# Shaping a minibinder against a DUF3768 protein

The target is a DUF3768 domain-containing protein from Alphaproteobacteria.

Target sequence: MSKRTTGETALASRAEAIARLNDHLRTTGTGGAILITRNVKHITGFDADVLAAALAAYDEFGPGSDPYGERDFGTMTLWGYDLLWKIDYYDKDLKFGSDDPDNPAVTSRVLTVMLASDW

Starting binder sequence: SAEEELEFLEKIKRILKENPDLSVEALEEFIKELEERRERAEKSGLSASIKRQIGSFIKFLTFLIKQRLKKMQ

The two are predicted to dock like this:
């Protein structure tokens, strides 16, 4: 049984709905866009299939790294570089942030892979 | 306000770009300030988008600290 109040349970359910959409994009490359910064593409040894496999295998989510349960951020080391990835939620026109990131009909989901210098 | 929070995030971003070797202590102070702002944003009813942007910035600074501590070993 959940130990959370009704408001916290509803918030946790919304976060998990968002997280499942984020998982789908991260593991399959569908349901949104994956952007790779120029600096990452220019790394010696860069290989998009290796990156895609690393994203799909990523599972380092816990309270310290994923405190809101959306599974929207991570870090990995590839080709001797520490990379980070994050998912942002925009409206369909890509003008503003989406207010309903659990609704793919009104949300453009974008996963960006970058170096720290690209933040 | 939402604008005040976005201005603060842009200020931190500029400082980070101008000072790529900021100390762990400086990064920790930014995190402390952002955590306080996030708590105020939750209490004041700012949009989920603003709260997520603050949260994302905290995660990024935490990553920078981890990189710095790794290099000190």
């Amino acid at each position: 049984m959940s130990k959370r109040t009704t408001g916290e349970t509803a918030l946790a359910s919304r976060a998990e709905a968002i997280a499942r959409l984020n998982d789908h994009l991260r593991t399959t490359g569908t349901g949104g866009a994956i952007l790779i910064t120029r600096n990452v593409k220019h790394i010696t040894g860069f290989d998009a299939d290796v990156l895609a496999a690393a994203l799909a295998a990523y599972d380092e989510f816990g309270p310290g790294s994923d405190p809101y349960g959306e599974r929207d951020f991570g870090t990995m080391t590839l080709w001797g570089y520490d990379l980070l990835w994050k998912i942002d939620y925009y409206d369909k026109d890509l003008k503003f942030g989406s207010d309903d990131p659990d609704n793919p009909a009104v949300t453009s989901r974008v996963l960006t892979v970058m170096l720290a210098s690209d933040w | 306000s939402a604008e005040e929070e976005l201005e603060f995030l842009e200020k931190i971003k500029r400082i980070l770009k101008e000072n790529p070797d900021l100390s762990v202590e400086a990064l920790e102070e930014f995190i402390k300030e952002l955590e306080e702002r996030r708590e105020r944003a939750e209490k004041s009813g700012l949009s989920a988008s603003i709260k997520r942007q603050i949260g994302s910035f905290i995660k990024f600074l935490t990553f920078l600290i981890k990189q710095r501590l790794k290099k000190m070993q």

All structures and binding outcomes here are computed predictions, and none has been confirmed by measurement.

## Around the target's Trp119

Round 1. The binder's Lys13, on helix 1, rests against target Trp119, while its Phe60, on helix 3, touches target Leu84, Ala116 and Trp119. Is predicted binding lower or higher after K13Q and F60I?

Result: Lower, so the starting design remains the running best. Both new residues touch target Trp119, but Ile60 trades target Leu84 and Ala116 for Phe73. Thinner hydrophobic coverage may be the cost, though either change could be responsible.

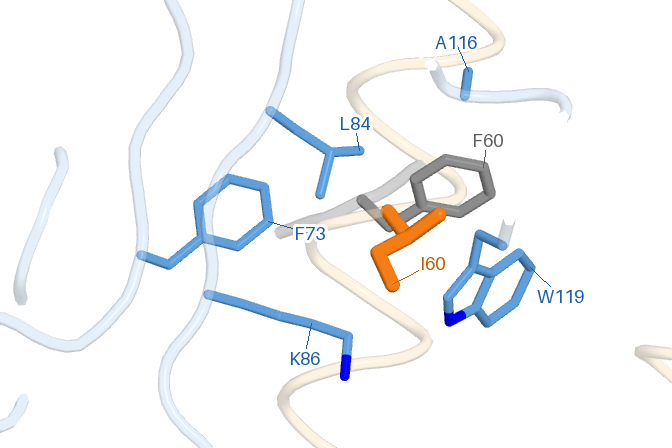
F60I beside target Phe73, Leu84, Ala116 and Trp119, with the old side chain gray, the new one orange and target residues blue. Each close-up shows one of several predicted models, with close polar atoms joined by dashes; the description keeps to bonds found in a majority of the models.

Round 2. Binder Lys13 touches target Trp119, and Lys59, on helix 3, forms a salt bridge with target Asp72 while lying against Phe73. How does the K13W, K59V variant stack up against the running best?

Result: Far behind it in predicted binding, with no reliable bound arrangement. Valine cannot replace the salt bridge, a plausible cause, although a bulky tryptophan at 13 may also interfere.

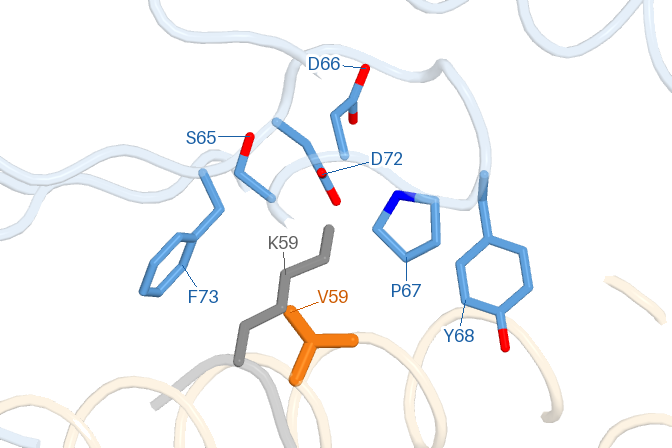
K59V, overlaid on the earlier design's pose, near target Asp72 and Phe73.

Round 3. Binder Phe57 and Phe60 both meet target Trp119 from helix 3, and Phe60 also reaches target Leu84 and Ala116. Do F57V and F60V render the binder less effective?

Result: Yes, it is predicted to be less effective. Both valines still touch target Trp119, but position 60 loses its other partners. They are probably too small to fill the space the rings occupied.

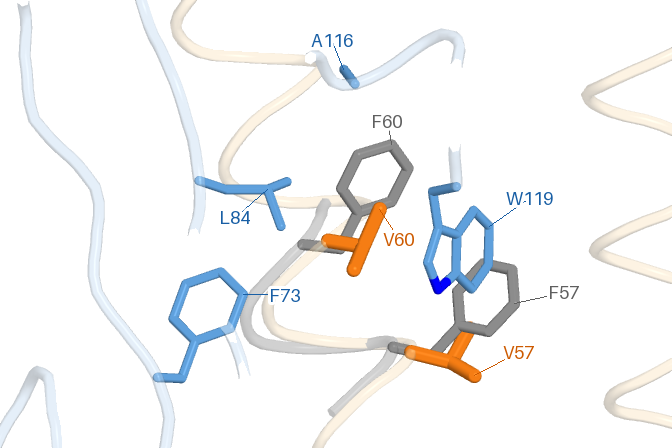
F60V and F57V with target Phe73, Leu84, Ala116 and Trp119.

Round 4. Binder Lys17, on helix 1, grazes target Trp119, and Arg38, on helix 2, hydrogen-bonds to target Tyr68. Phe60 and its helix 3 neighbor Phe63 together cover target Thr75, Asp82, Leu84, Ala116 and Trp119. Could K17G, R38Q, F60S and F63M boost affinity?

Result: No, predicted binding falls sharply, and the binder cannot be placed with confidence. Removing both rings probably strips the hydrophobic center, and glycine may loosen helix 1.

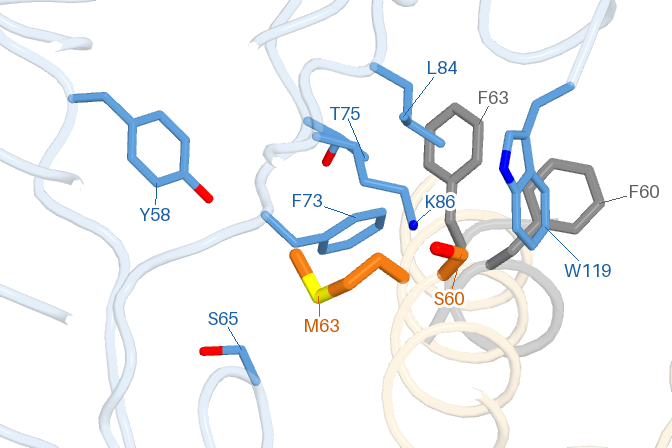
F63M and F60S among target Phe73, Thr75, Leu84 and Trp119.

## Helix 3 and the target's strands

Round 5. Binder Ser56, on helix 3, touches target Trp119, and Phe60 meets target Leu84, Ala116 and Trp119. Does the S56M, F60I variant bind less well than the running best?

Result: No, it is predicted to bind better, and both changes are kept. Met56 reaches target Asp72, Phe73 and Lys86, while Ile60 sits against target Leu84, Lys86 and Trp119. Binder Leu16 gains contact with target Trp119, and Ser49 makes a backbone hydrogen bond to target Asp99. Since F60I was part of a loss in round 1, methionine's long, flexible side chain may supply the gain, alone or in partnership with isoleucine.

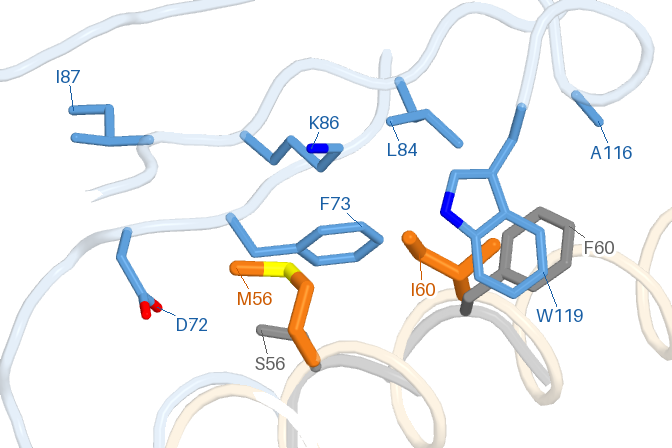
F60I and S56M with target Asp72, Phe73, Leu84, Lys86 and Trp119.

Round 6. Binder Lys13, Phe57 and Ile60 surround target Trp119, with Ile60 also on target Leu84 and Lys86. Leu64, on helix 3, touches target Ala116. Is binding lower or higher after K13F, F57L, I60F and L64R?

Result: Much lower, by prediction. The new residues at 13, 57 and 60 all reach target Trp119, but Arg64 finds no stable partner and the hydrogen bond to target Asp99 disappears. A charge in place of leucine may suit this nonpolar patch poorly, though its effect is not isolated.

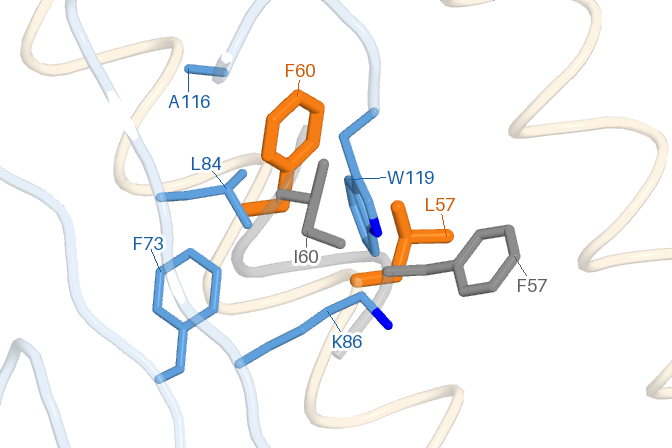
I60F and F57L beside target Leu84, Ala116 and Trp119.

Round 7. Binder Ser49, early in helix 3, has the backbone hydrogen bond to target Asp99, and Lys59 pairs with target Asp72. Lys13 and Leu64 touch target Trp119 and Ala116, respectively. How does the K13I, S49Q, K59S, L64V variant compare with the running best?

Result: Far behind in predicted binding, without a trustworthy model of the complex. As in round 2, the charge facing target Asp72 is gone, which is one plausible contributor.

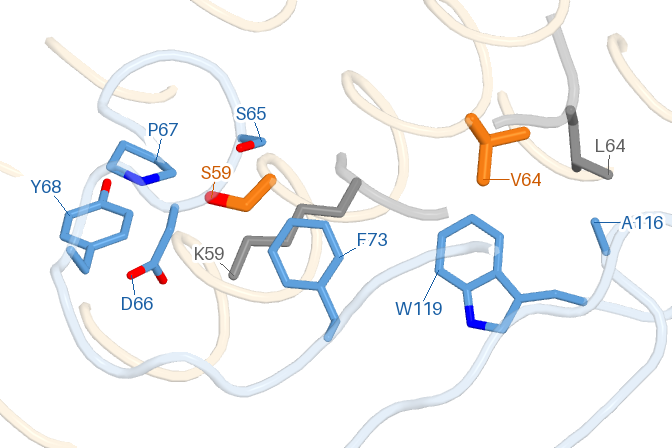
K59S and L64V with target Tyr68, Phe73, Ala116 and Trp119.

Round 8. Binder Glu42, on helix 2, hydrogen-bonds to target Tyr68. Along helix 3, Lys59 pairs with target Asp72, Phe63 covers target Thr75, Asp82, Leu84 and Ala116, and Gln67 brushes target Asp82 and Ala116. Do E42G, K59G, F63V and Q67H make the binder less effective?

Result: Yes, far less in the prediction, and no convincing pose emerges. The changes remove polar contacts and a large ring together, and the glycines probably destabilize their helices.

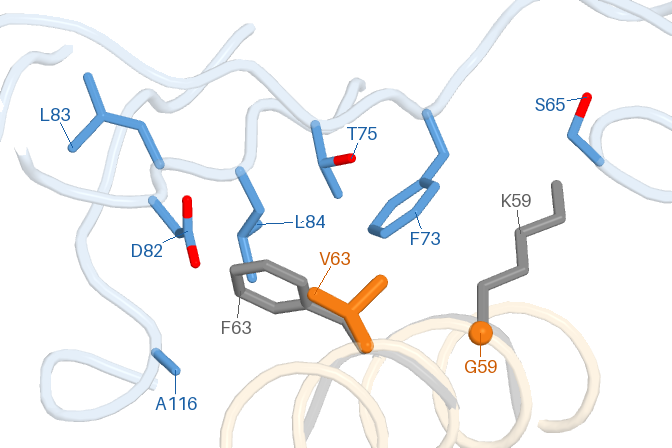
F63V and K59G, overlaid on the earlier design's pose, near target Phe73, Thr75 and Leu84.

Round 9. Binder Glu42 and Ser49 hydrogen-bond to target Tyr68 and Asp99, respectively, while Ile60 and Phe63 cover the surface around target Leu84. Could E42R, S49R, I60M and F63W strengthen binding?

Result: No, they are predicted to weaken it. Arg49 forms a salt bridge with target Asp99, and Trp63 extends to target Leu83 and Leu115. However, Arg42 loses target Tyr68, and Met60 exchanges target Leu84 for Phe73. The added contacts apparently fail to repay those losses.

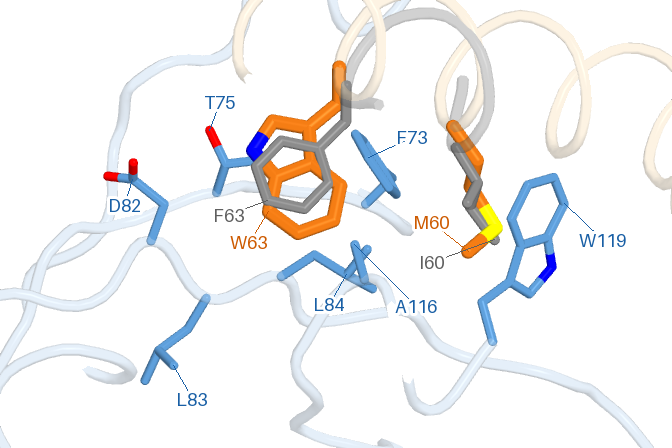
F63W and I60M among target Phe73, Thr75, Leu83, Leu84 and Trp119.

## The target's loops and Asp82

Round 10. Binder Ala2, on helix 1, has no lasting contact with the target, and Ala48, on helix 3, only skims target Asp99. Does the A2E, A48G variant bind less well than the running best?

Result: No, its computed binding is better, and both changes carry forward. Gly48 makes a backbone hydrogen bond to target Asp99, while Glu2 stays unengaged. Losing a methyl group may let the backbone approach this loop, although neither change is tested alone. Farther along the helix, Phe63 loses target Asp82 and Leu84, and Lys70 loses its salt bridge to target Asp82.

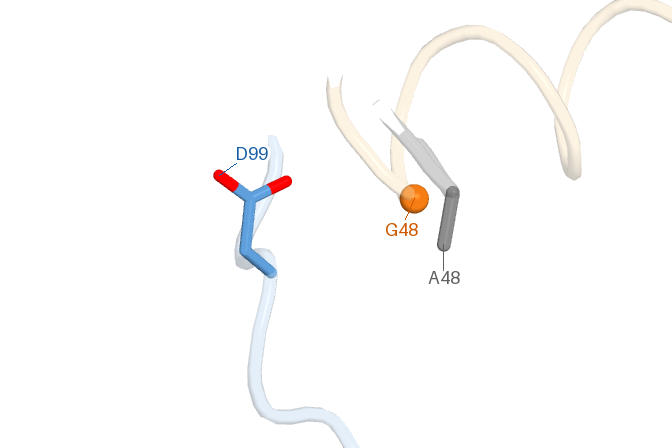
A48G next to target Asp99.

Round 11. Binder Lys13 lies against target Trp119, and Leu27, on helix 2, has no regular target partner. Is binding lower or higher after K13R and L27Y?

Result: Lower, as modelled. Arg13 keeps target Trp119, and Tyr27 gains no partner. The Phe63 and Lys70 contacts return, but hydrogen bonds from Gly48 to target Asp99 and from Gln67 to target Asp82 vanish. Tyrosine might shift the binder's own helices, but the contacts give no clear explanation.

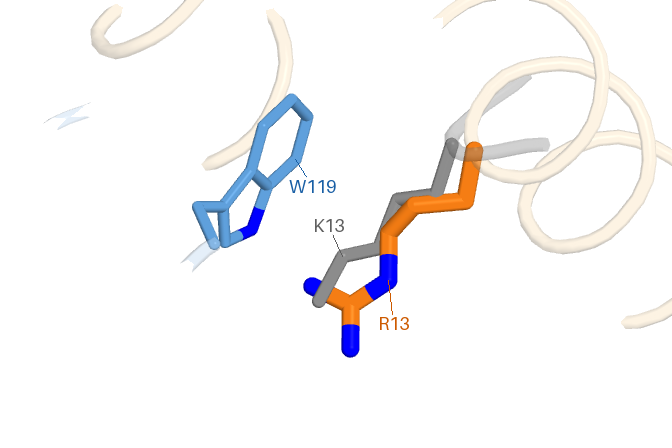
K13R beside target Trp119.

Round 12. Binder Arg38 now leans on target Tyr68, and Ile60 on target Phe73 and Trp119. How does the R38L, I60W variant stack up against the running best?

Result: Behind it in predicted binding. Trp60 touches target Trp119 and hydrogen-bonds to the backbone of target Ala116, but Leu38 hardly reaches target Tyr68, and the backbone hydrogen bonds to target Asp99 are lost. The larger ring may lever helix 3 away from that loop.

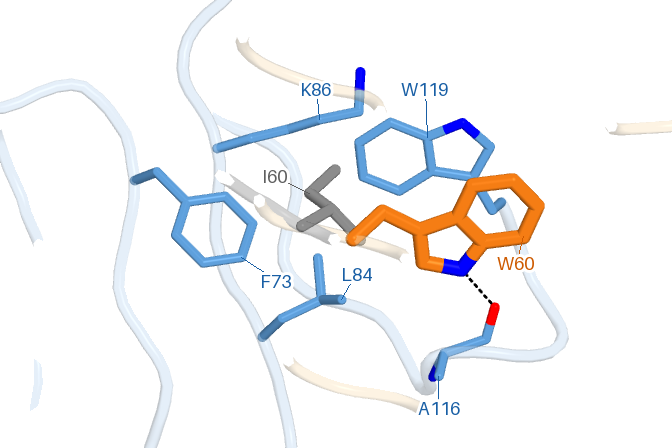
I60W with target Phe73, Leu84, Ala116 and Trp119.

Round 13. Binder Leu16, on helix 1, touches target Trp119. On helix 3, Gln67 hydrogen-bonds to target Asp82, while Lys51 and Lys70 lack stable partners. Do L16V, K51L, Q67I and K70R render the binder less effective?

Result: No, it is predicted to be more effective and becomes the running best. Arg70 forms a salt bridge with target Asp82, and Ile67 rests against the same residue. Val16 keeps target Trp119, now joined by binder Lys17, while Leu51 stays off the target. Arg38 regains its hydrogen bond to target Tyr68, although Gly48 loses its own to target Asp99. Arginine's reach and broad charged group may suit the aspartate, but the credit belongs to the whole set.

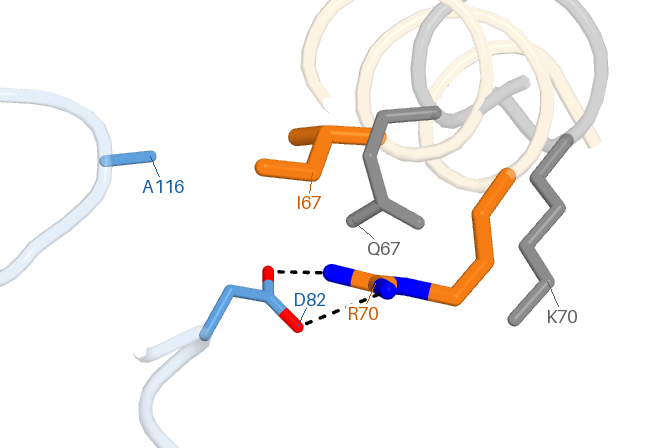
Q67I and K70R near target Asp82 and Ala116.

## The hydrophobic center and its rim

Round 14. Binder Lys13 touches target Trp119, while Lys66, on helix 3, makes no consistent contact. Could K13R and K66E boost affinity?

Result: No, predicted binding stays about level, and neither change is kept. Arg13 still meets target Trp119, and Lys17 gains a hydrogen bond to the backbone of target Asp118. Glu66 remains unengaged, which may be why the charge reversal is tolerated.

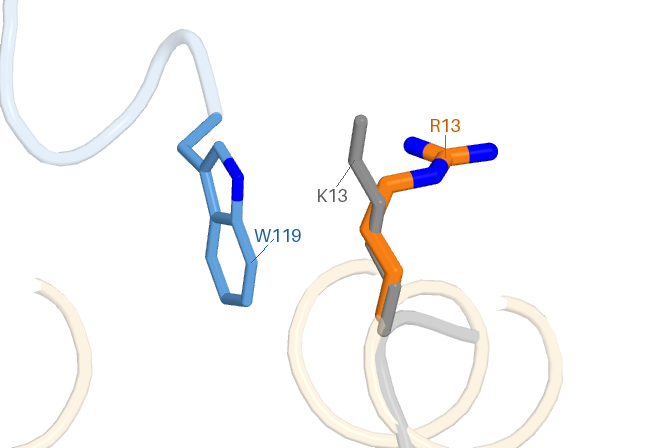
K13R alongside target Trp119.

Round 15. Binder Lys59 pairs with target Asp72, and Ile60 touches target Phe73, Leu84 and Trp119. Phe63 covers target Thr75, Asp82, Leu83, Leu84 and Ala116, and Ile67 meets target Asp82. Does the K59W, I60Y, F63S, I67N variant bind less well than the running best?

Result: Yes, far less well by prediction, and its placement on the target is uncertain. Losing the salt bridge and the ring at 63 while adding bulk at 59 and 60 probably spoils the fit of helix 3.

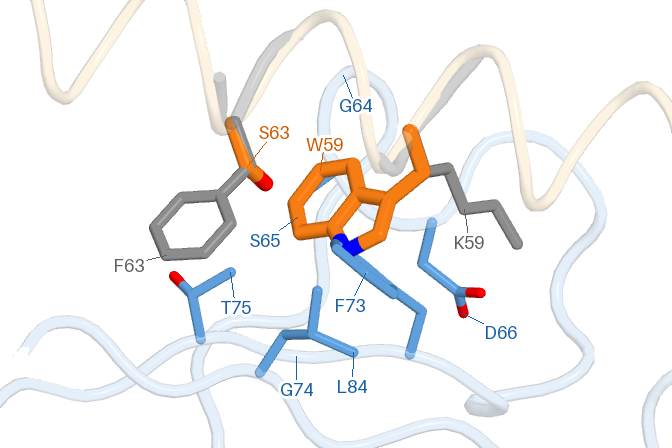
K59W and F63S, overlaid on the earlier design's pose, near target Phe73, Thr75 and Leu84.

Round 16. Binder Lys11, on helix 1, has no settled target contact, and Gly55, on helix 3, just grazes target Tyr68. Is binding lower or higher after K11R and G55A?

Result: Neither; predicted binding is essentially the same, and the running best stands. Ala55 settles against target Tyr68, while Arg11 finds no partner. The added methyl group seems to fit but may bury too little surface to matter.

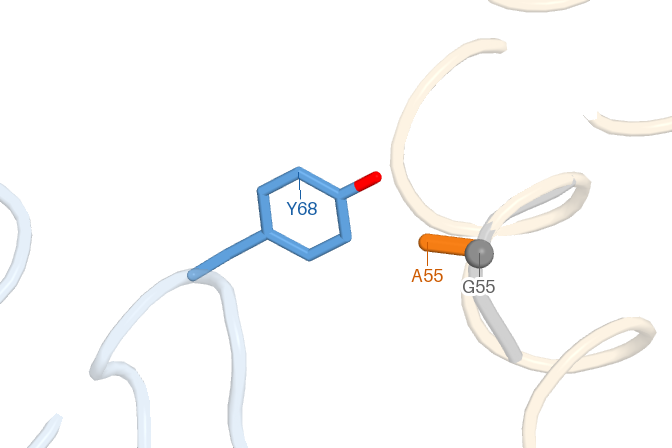
G55A beside target Tyr68.

Round 17. Binder Lys13 and Phe57 both lie against target Trp119. How does the K13R, F57Y variant fare against the running best?

Result: Roughly level in predicted binding, so it is not adopted. Both new residues keep target Trp119, and Lys17 again bonds to the backbone of target Asp118. These conservative changes probably preserve the same packing.

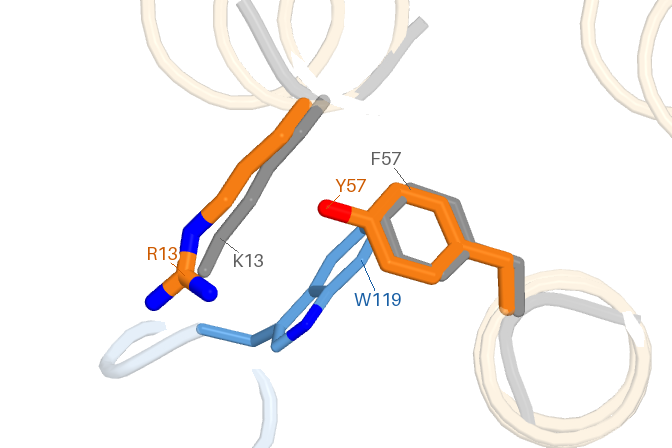
K13R and F57Y around target Trp119.

Round 18. Binder Lys13 touches target Trp119, and Phe63 spans target Thr75, Asp82, Leu83, Leu84 and Ala116. Do K13R and F63M leave the binder less effective?

Result: Yes, predicted binding is weaker. Arg13 keeps its contact, but Met63 touches only target Phe73 and Thr75. Ile60 loses target Leu84, and Lys17 trades target Trp119 for the Asp118 backbone. K13R appeared in the level variants of rounds 14 and 17, so F63M is the likelier cause, perhaps because a slender chain cannot cover the strands as a flat ring does.

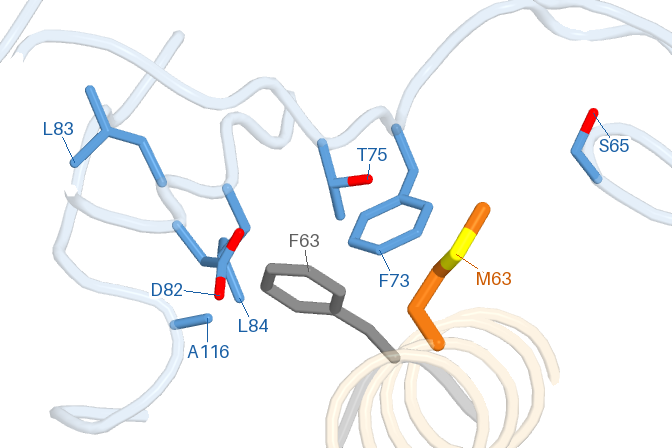
F63M among target Phe73, Thr75, Asp82, Leu83, Leu84 and Ala116.

## The whole interface

The overall best is the round 13 design, predicted to bind far better than the start. It carries A2E, L16V, A48G, K51L, S56M, F60I, Q67I and K70R.

Final binder sequence: SEEEELEFLEKIKRIVKENPDLSVEALEEFIKELEERRERAEKSGLSGSILRQIGMFIKILTFLIKIRLRKMQ

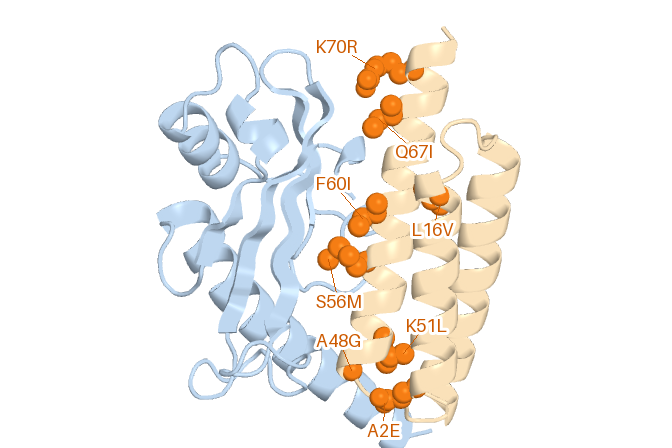
The final complex, with the target pale blue, the binder pale orange and side chains that differ from the start as orange spheres.

What does this target want from a binder? The predictions favor a hydrophobic face on helix 3, laid across target Phe73, Leu84 and Trp119. That face has a long, flexible Met56, a medium-sized Ile60 in its company, and a flat aromatic Phe63. Binder Lys13, Val16, Lys17, Phe57, Leu61 and Leu64 enclose target Trp119, where arginine at 13 and tyrosine at 57 appear tolerated.

Around this center, the predictions favor positive side chains opposite the target's acids: binder Arg52 with target Glu70, Lys59 with target Asp72, and Arg70 with target Asp82. Hydrogen bonds from binder Arg38 to target Tyr68, and through the backbone between binder Ser49 and target Asp99, complete the rim.

They disfavor replacing Lys59 or Phe63, shrinking position 60 to valine or serine, enlarging it to tyrosine or tryptophan, and putting arginine at 64. Each of those changes came with others, so the individual blame is inferred. Extra bulk also deserves caution, because in these models a new local contact often comes with a loss elsewhere.